This site asks a binder to satisfy two kinds of chemistry at once. The target is a lipoyl-binding domain-containing protein from Bacteria, and the surface in question is largely an exposed strand edge, with aromatic and aliphatic side chains set among several acids, a histidine and an arginine. A binder must pair with the strand, cover the greasy patches and still answer the charges. All structures and outcomes here are computed: the changes in binding are predictions, and none has been measured.

Target sequence: MAAPSDRRYTRTHVWARRGDNGDVQVGLTHVPGTYLGEAVYVELPPLDAEVAIGEPVGLIESSSAVCEVVAPVSGIIVEINPAAEHSPETITADPYGEGWLLMVRPAAPAELDSLLTCEEYERLAG

Starting binder sequence: SIRFSPDIVGKMLVRDPEAPDGSWELILYTEEGEEEHPLDSLDPDDFDEAERIIRALFRKYYPNYDPEGALEFIRRAFEAIRRRRRR

Structure prediction before any mutation:
């Protein structure tokens, strides 16, 4: 599966995409799903939590794996996808779309530009 | 410049699909890529054994990395596994 070109990536299989208001949408790539299969539970930080780039901030769990979610940018959590609690299988079924995890108001907007492009991520992951 | 990166930047614990009877694999992400570490059967109720195994693994393969992040991750992962067993 090709990683979309409209966002940036980390080595830990997290994507980050800037929205119109400058907040950063965060989700997993398709790779964690190859280990997880169907996600059954997720643990994410609460609204208004401060997170730092590189900080483990959550877990995704299935019958076959536990995967750490590592923050791709620093900032404040301003939104959590309701599907994380109610339909966690969406995280692995549609990781680049409806399976997004968090919105972060960035403390340091330039951090996003330091992340991998889709080409760099695919080269590293391949 | 630094040629050696000490950081573990991500972690995953995975059941071995070829040996589902208790075998686990710890995947550690570093600047150089992912590294897979097969573990023997680990008892999620025995953190002292898991701690010894993880510290020995870091002493052998990652002597300059701090194992505390991996230990915290394993503790949380074991708690999750135990919660699922109660169902």
């Amino acid at each position: 599966m090709a990683a979309p070109s409209d966002r940036r990536y980390t080595r830990t299989h997290v994507w980050a995409r800037r929205g119109d208001n400058g907040d950063v949408q965060v989700g997993l790539t398709h790779v964690p799903g190859t280990y997880l299969g169907e996600a059954v539970y997720v643990e994410l930080p609460p609204l208004d939590a401060e997170v730092a780039i590189g900080e483990p901030v959550g877990l995704i769990e299935s019958s076959s794996a536990v995967c750490e979610v590592v923050a791709p940018v620093s900032g404040i959590i301003v939104e959590i996808n309701p599907a994380a609690e109610h339909s966690p299988e969406t995280i692995t079924a549609d990781p680049y779309g409806e399976g997004w995890l968090l919105m972060v108001r960035p403390a340091a907007p330039a951090e996003l530009d330091s992340l991998l492009t889709c080409e760099e991520y695919e080269r590293l992951a391949g | 410049s630094i040629r050696f990166s000490p950081d573990i930047v991500g972690k995953m614990l995975v059941r071995d699909p070829e040996a589902p009877d208790g075998s686990w694999e710890l995947i550690l992400y570093t600047e150089e890529g992912e590294e897979e570490h097969p573990l023997d059967s680990l008892d999620p109720d025995d953190f002292d054994e898991a701690e010894r195994i993880i510290r020995a693994l870091f002493r052998k393969y990652y002597p300059n990395y701090d194992p505390e992040g991996a230990l915290e991750f394993i503790r949380r992962a074991f708690e999750a596994i135990r919660r699922r067993r109660r169902r």

The binder is an 87-residue minibinder. Its first strand runs alongside the target strand that holds V66, C67 and E68. In the model, backbone hydrogen bonds join the binder's K11, L13 and R15 to the target's E68, V66 and S64 respectively. The binder's M12, V14 and I27 pack on the target's Y35. From the binder's second helix, F73 packs on the target's L59, V66 and E68, while R76, R83 and R84 form salt bridges with the target's acids E43 and E61. Each candidate below is compared with the incumbent, the best design at that point.

### Candidate 1: G10→Y + R76→M

G10 sits in the binder's first strand, in only slight contact with the target's T12, E68 and V70. R76, on the second helix, forms a salt bridge with the target's E43 and packs on L59. The first mutation adds a large aromatic side chain where there was none; the second replaces a charged side chain with a neutral, flexible one.

Swapping in G10→Y + R76→M is predicted to leave a much weaker binder of the target, and the starting design remains the incumbent. The model does not settle on a reliable placement for this candidate, so its new contacts cannot be read. Methionine cannot form a salt bridge with E43, which may contribute, but the two mutations are not separated.

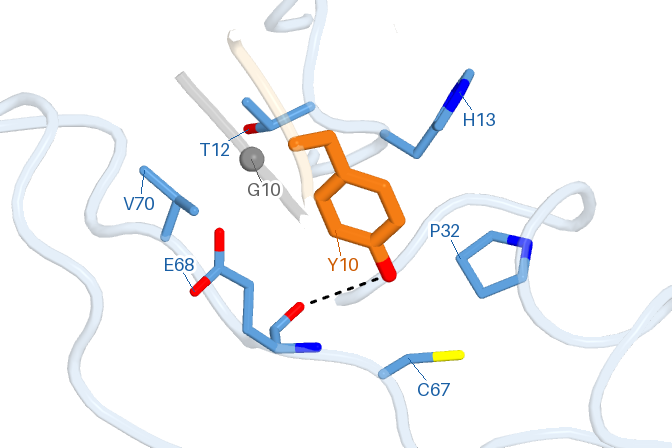
Close-up of G10→Y, with the old residue in gray, the new one in orange and target residues including T12, H13 and E68 in blue. Here and below, any dashes link polar atoms that lie close in one sampled model; a bond that most other predictions lack is treated as absent in the text.

### Candidate 2: M12→F

M12 lies in the binder's first strand, between residues that pair with the target strand. It packs on the target's Y35 and C67. The mutation exchanges a flexible thioether for a rigid aromatic ring.

Against the incumbent, M12→F likely loses on binding, so methionine stays. F12 touches more of the target, packing on H13 and P32 as well as Y35 and C67. However, the neighboring K11 loses one of its backbone hydrogen bonds to the target's E68. The bulkier, stiffer ring may gain its packing at the expense of strand pairing.

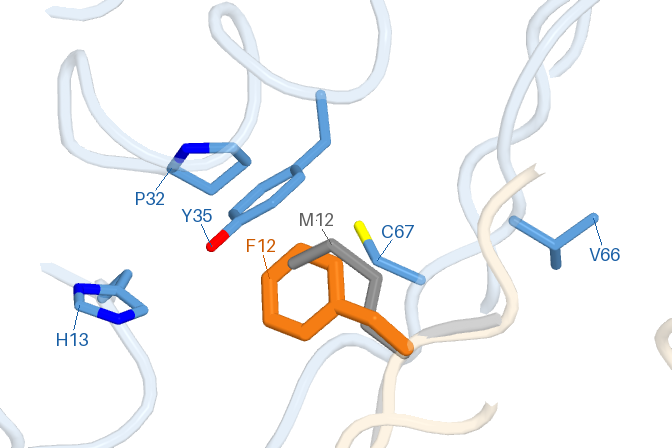
Close-up of M12→F, with the target's H13, P32, Y35 and C67 among the residues drawn.

### Candidate 3: Y29→I

Y29 is in the binder's second strand, where its ring packs on the target's H13. Isoleucine is smaller, purely aliphatic and without a hydroxyl group.

Within the binder, the Y29→I change is predicted to increase affinity for the target, and this design becomes the incumbent. I29 packs on the target's T12 instead of H13, and the binder's E34 gains a hydrogen bond to H13. A plausible reading is that the smaller side chain leaves the histidine free for a polar partner.

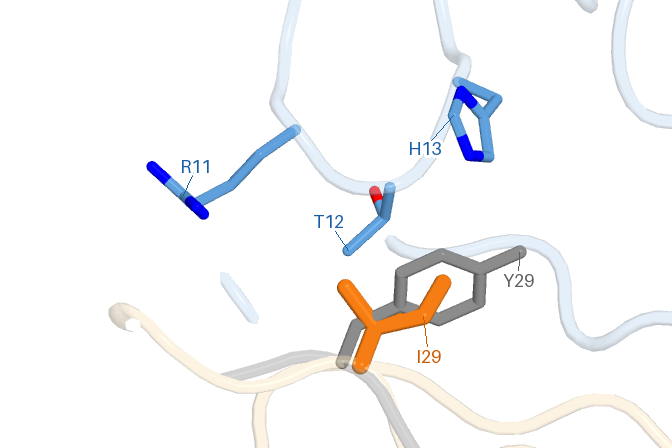
Close-up of Y29→I, with the target's R11, T12 and H13 drawn.

### Candidate 4: V9→L + A80→L

V9, in the first strand, packs on the target's T12. A80, on the second helix, makes only a marginal contact with the target's E61. Both mutations enlarge an aliphatic side chain.

The predicted change in binding for V9→L + A80→L is an increase, and both mutations are carried forward. L80 now packs on the target's Y41, L59 and E61. L9 has only light contact with R11, T12, E68 and V70. Elsewhere, I29 gains packing on the target's R11, while R83 gives up its packing on Y41. The added hydrophobic cover at position 80 is the likelier source of the gain, though the pair was never split.

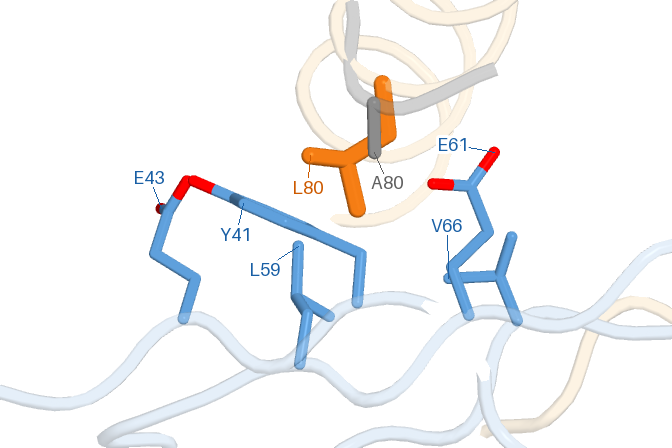
Close-up of A80→L, with the target's Y41, L59 and E61 among the residues drawn.

### Candidate 5: W24→H + E31→S

W24, in the second strand, makes slight contact with the target's S64. E31, in a loop, has a backbone hydrogen bond to the target's R11 and a salt bridge with the same residue. Here a large aromatic becomes a smaller, more polar ring, and an acid becomes a short neutral side chain.

Swapping in W24→H + E31→S is predicted to leave a much weaker binder of the target, and neither mutation is kept. The modelled placement is too uncertain to assign new contacts. Serine has no charge with which to answer R11, a possible factor, but the share owed to each mutation is unknown.

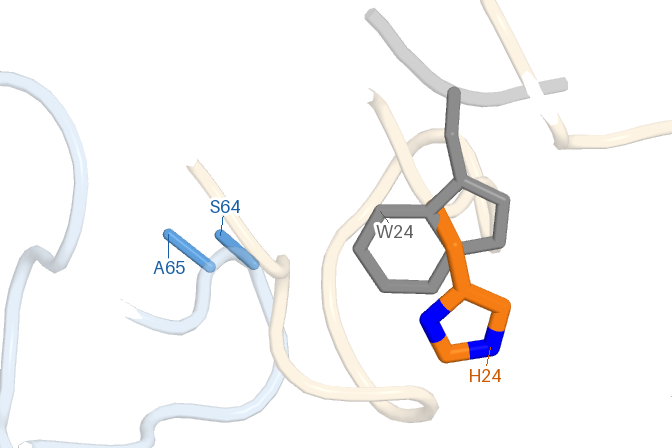
Close-up of W24→H, the variant laid onto the earlier design's pose, with the target's S64 and A65 drawn.

### Candidate 6: L9→F + F73→L

L9 has its light contact with the target's R11, T12, E68 and V70. F73, on the second helix, packs on the target's L59, V66 and E68. The pair adds an aromatic ring at one position and removes one at the other.

Against the incumbent, L9→F + F73→L likely loses on binding, and the incumbent stands. F9 packs on R11, but L73 retains only V66. R76 gains a salt bridge with the target's E61, while three neighbors on the helix lose packing: A77 on V66, L80 on L59 and R84 on E61. Leucine is smaller than phenylalanine and may leave this patch less well covered, although L9→F could also play a part.

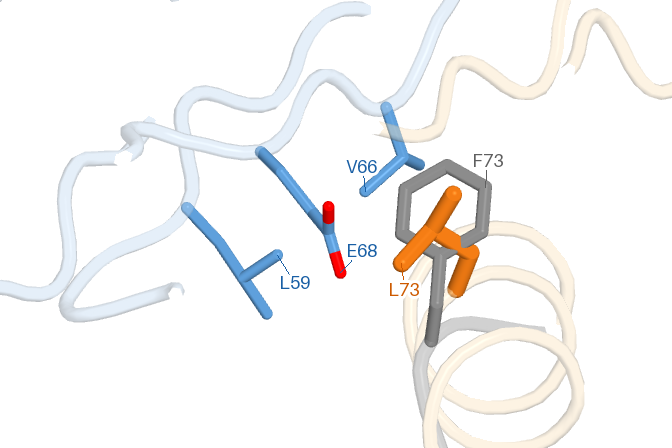
Close-up of F73→L, the old binder laid onto the new pose, with the target's L59, V66 and E68 drawn.

### Candidate 7: E34→W

E34, in the binder's third strand, forms hydrogen bonds to the target's H13 and Y35. The mutation replaces a small acid with the largest aromatic side chain.

Within the binder, the E34→W change is predicted to decrease affinity for the target, so glutamate is retained. W34 packs on H13, V31 and Y35, but the hydrogen bonds are gone and I29 no longer packs on R11. Extra aromatic packing apparently does not repay the loss of the acid's polar contacts.

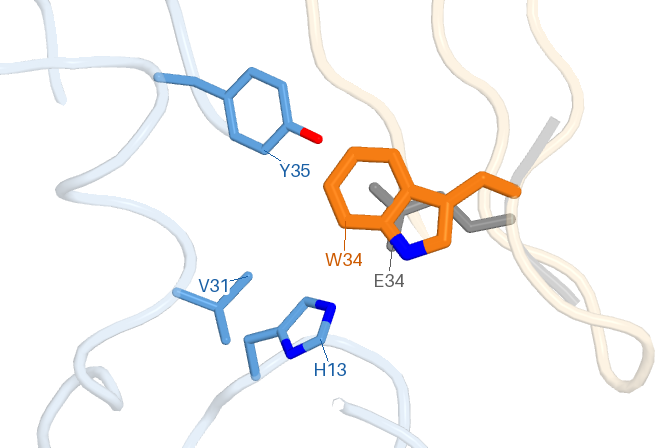
Close-up of E34→W, with the target's H13, V31 and Y35 drawn.

### Candidate 8: D7→K + E32→D

Both D7 and E32 are loop residues with no steady contact with the target. The first mutation reverses a charge; the second keeps the charge and shortens the side chain.

The predicted change in binding for D7→K + E32→D is essentially none, and the incumbent is unchanged. Neither new residue gains a steady contact. Both positions probably lie too far from the target for their side chains to matter much.

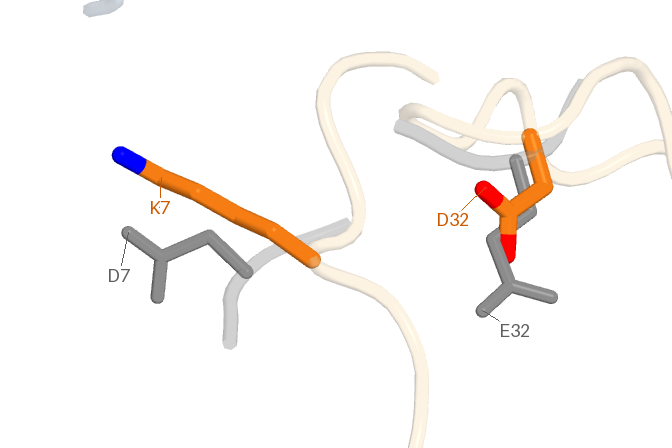
Close-up of E32→D and D7→K, with no target residue close enough to be drawn.

### Candidate 9: N64→G

N64 is another loop residue without steady target contact. Glycine removes its polar side chain and allows the backbone more freedom.

Swapping in N64→G is predicted to leave an equally good binder of the target, and asparagine stays in the incumbent. G64 makes no steady contact either, consistent with a position outside the interface.

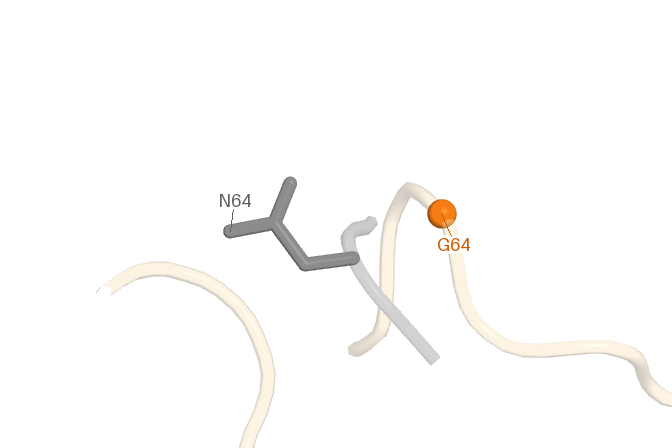
Close-up of N64→G, with no target residue close enough to be drawn.

### Candidate 10: K11→F

K11, in the first strand, is joined to the target's E68 in several ways: backbone hydrogen bonds, side-chain packing and a salt bridge. Phenylalanine removes the positive charge and supplies a ring.

Against the incumbent, K11→F likely ties on binding, and lysine is kept. F11 retains the backbone hydrogen bonds with E68 but loses the packing and the salt bridge; I29 also loses its packing on R11. The surviving strand pairing may explain why losing the charge costs so little.

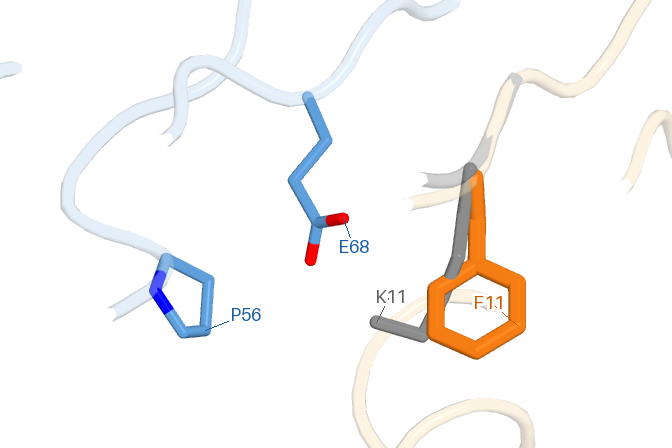
Close-up of K11→F, with the target's P56 and E68 drawn.

### Candidate 11: R15→P + L80→Y

R15, toward the end of the first strand, pairs with the target's S64 through the backbone and packs on it. L80 packs on the target's Y41, L59 and E61. Proline constrains the backbone, while tyrosine brings a larger, partly polar ring to the helix.

Within the binder, the R15→P + L80→Y change is predicted to decrease affinity for the target by a wide margin, and it is not carried forward. No dependable set of new contacts emerges from the model. Proline commonly disrupts strand pairing, which could account for some of the loss, but L80→Y may contribute too.

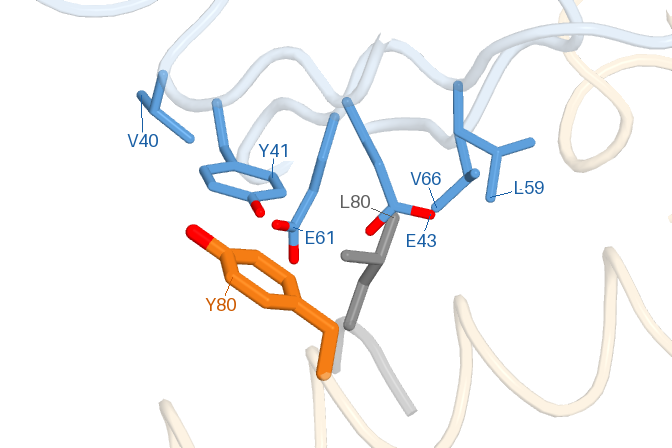
Close-up of L80→Y, the variant laid onto the earlier design's pose, with the target's Y41, L59 and E61 among the residues drawn.

### Candidate 12: R84→L

R84, near the end of the second helix, packs on the target's E61 and forms a salt bridge with it. Leucine keeps some bulk but gives up the charge.

The predicted change in binding for R84→L is close to none, and arginine remains in the incumbent. L84 still packs on E61 without the salt bridge. The retained packing may offset much of the lost charge pairing.

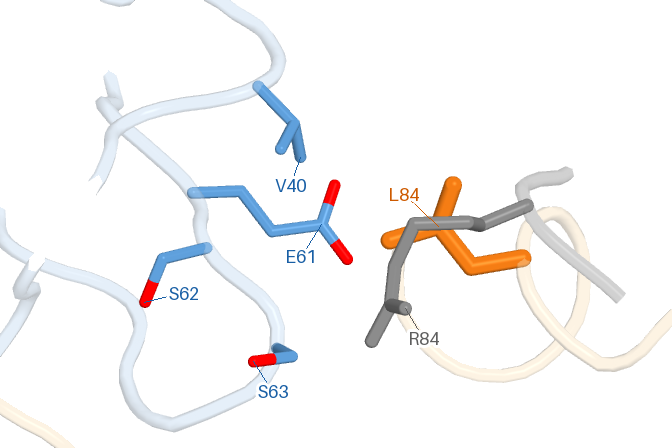
Close-up of R84→L, with the target's E61, S62 and S63 among the residues drawn.

### Candidate 13: R15→T + L80→K

R15 again starts with its backbone pairing to, and packing on, the target's S64, and L80 with its packing on Y41, L59 and E61. Threonine is a smaller, neutral side chain; lysine puts a positive charge in place of a hydrophobic group.

Swapping in R15→T + L80→K is predicted to leave a much weaker binder of the target, so the incumbent holds. The placement is again too unsure for contacts to be assigned. Lysine is poorly suited to covering Y41 and L59, a possible cause, though this candidate alone cannot separate it from R15→T.

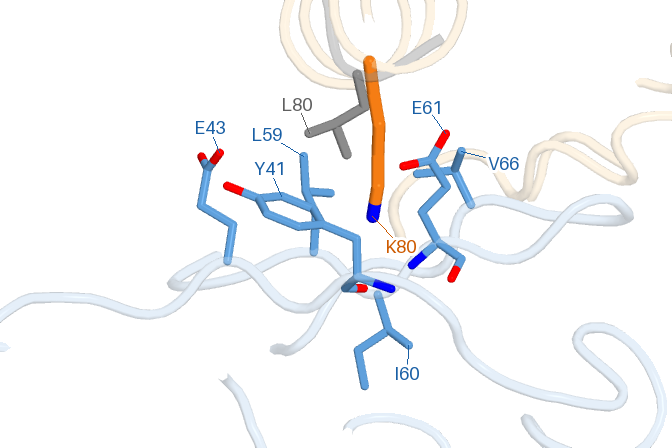
Close-up of L80→K, the variant laid onto the earlier design's pose, with the target's Y41, L59 and E61 among the residues drawn.

### Candidate 14: K11→L + L13→N

K11 has its backbone bonds, packing and salt bridge with the target's E68. L13, two residues along, pairs with the target's V66 through the backbone. One mutation turns a charged residue aliphatic; the other turns an aliphatic residue polar.

Against the incumbent, K11→L + L13→N likely loses on binding, and heavily; neither mutation is kept. L11 retains only one backbone pairing with E68, N13 keeps its pairing with V66, and R15 loses its packing on S64. Since K11→F tied without the salt bridge, losing that charge is unlikely to be the whole cause. The contacts do not fully explain so large a drop.

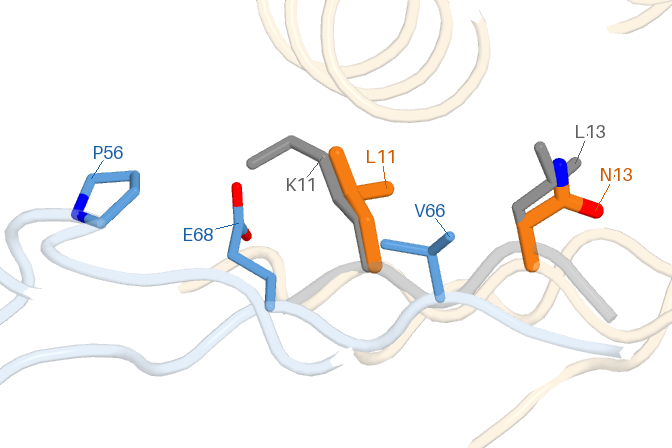
Close-up of K11→L and L13→N, with the target's P56, V66 and E68 drawn.

### Candidate 15: E34→R + F73→L

E34 hydrogen-bonds to the target's H13 and Y35, and F73 packs on L59, V66 and E68. The pair reverses a charge at one position and trades an aromatic for a smaller aliphatic at the other.

Within the binder, the E34→R + F73→L change is predicted to decrease affinity for the target sharply, and the incumbent is retained. The model gives no trustworthy view of the new contacts. Arginine cannot supply the acid that H13 and Y35 had as a partner, but the effect of F73→L is not isolated.

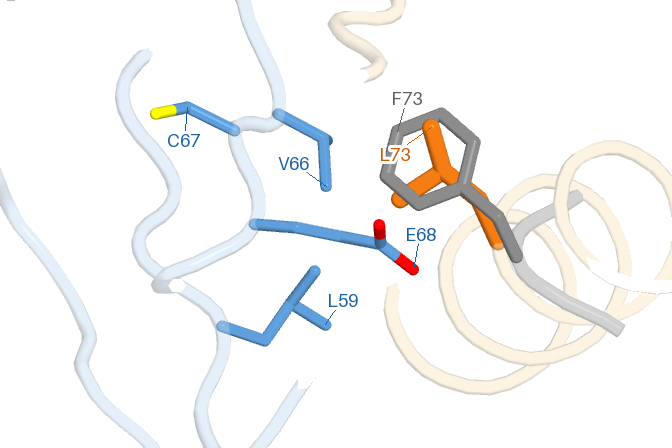
Close-up of F73→L, with the target's L59, V66, C67 and E68 drawn.

### Candidate 16: G10→F + R15→T

G10 has its slight contact with the target's T12, E68 and V70, while R15 pairs with and packs on S64. The candidate adds an aromatic ring at the first position and shortens the side chain at the second.

The predicted change in binding for G10→F + R15→T is roughly none, so the incumbent is not replaced. F10 packs on T12, C67 and E68. T15 keeps the backbone pairing with S64 and adds a side-chain hydrogen bond to that residue's backbone. The binder's T30 and E36 gain hydrogen bonds to R11 and Y35, but I29 loses packing on R11, E34 its hydrogen bond to Y35, and R84 its packing on E61. These gains and losses may roughly cancel.

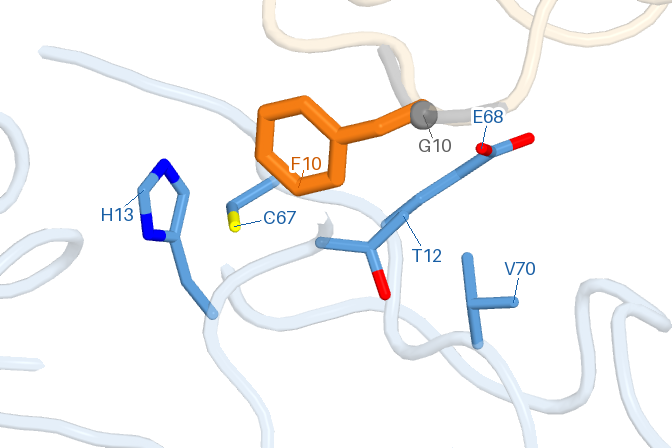
Close-up of G10→F, with the target's T12, C67, E68 and V70 among the residues drawn.

### The best design and what the site favors

The overall best is the design reached at candidate 4: the starting binder with Y29→I, V9→L and A80→L. It is predicted to bind far better than the start, with a confidently modelled interface.

Final binder sequence: SIRFSPDILGKMLVRDPEAPDGSWELILITEEGEEEHPLDSLDPDDFDEAERIIRALFRKYYPNYDPEGALEFIRRAFELIRRRRRR

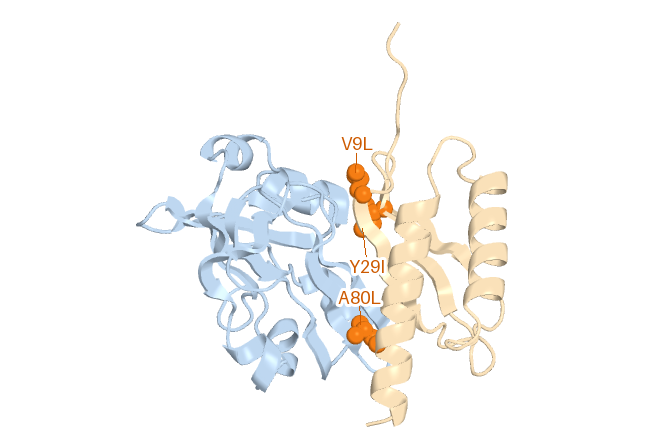
The whole final complex, with the target in pale blue, the binder in pale orange and the side chains that differ from the start as orange spheres.

The predictions favor a binder whose first strand stays paired with the target's S64, V66 and E68. Within that strand, methionine at position 12 is preferred to phenylalanine. The side chain at position 11 is more negotiable, since phenylalanine ties with lysine there. Threonine at position 15 is tolerated alongside G10→F, whereas proline appears only in a losing pair. Leucine at position 13 is best left alone, though its replacement was tried only together with K11→L.

On the second strand, position 29 favors a compact aliphatic side chain over tyrosine. Nearby, position 34 favors an acid that can hydrogen-bond to the target's H13 and Y35; tryptophan there is predicted to be weaker. An acid at position 31 suits the target's R11, but its loss was tested only alongside W24→H.

On the second helix, position 80 appears to want a hydrophobic side chain against the target's Y41 and L59. Leucine arrived there in a winning pair, while tyrosine and lysine each came in pairs that lost badly. Because R15→T is later tolerated in another pair, suspicion in candidate 13 falls more on lysine at 80. Phenylalanine at 73 is also worth keeping, as both pairs containing F73→L lose, though neither isolates it. Arginine at 76 matches the target's E43, with the same caution about paired mutations; at 84, leucine does about as well as arginine.

What to avoid, then, is trading the acid at 34 for aromatic bulk, placing charge at 80, or assuming that more contacts mean tighter binding. Changes at 7, 32 and 64, away from the interface, are predicted to matter little.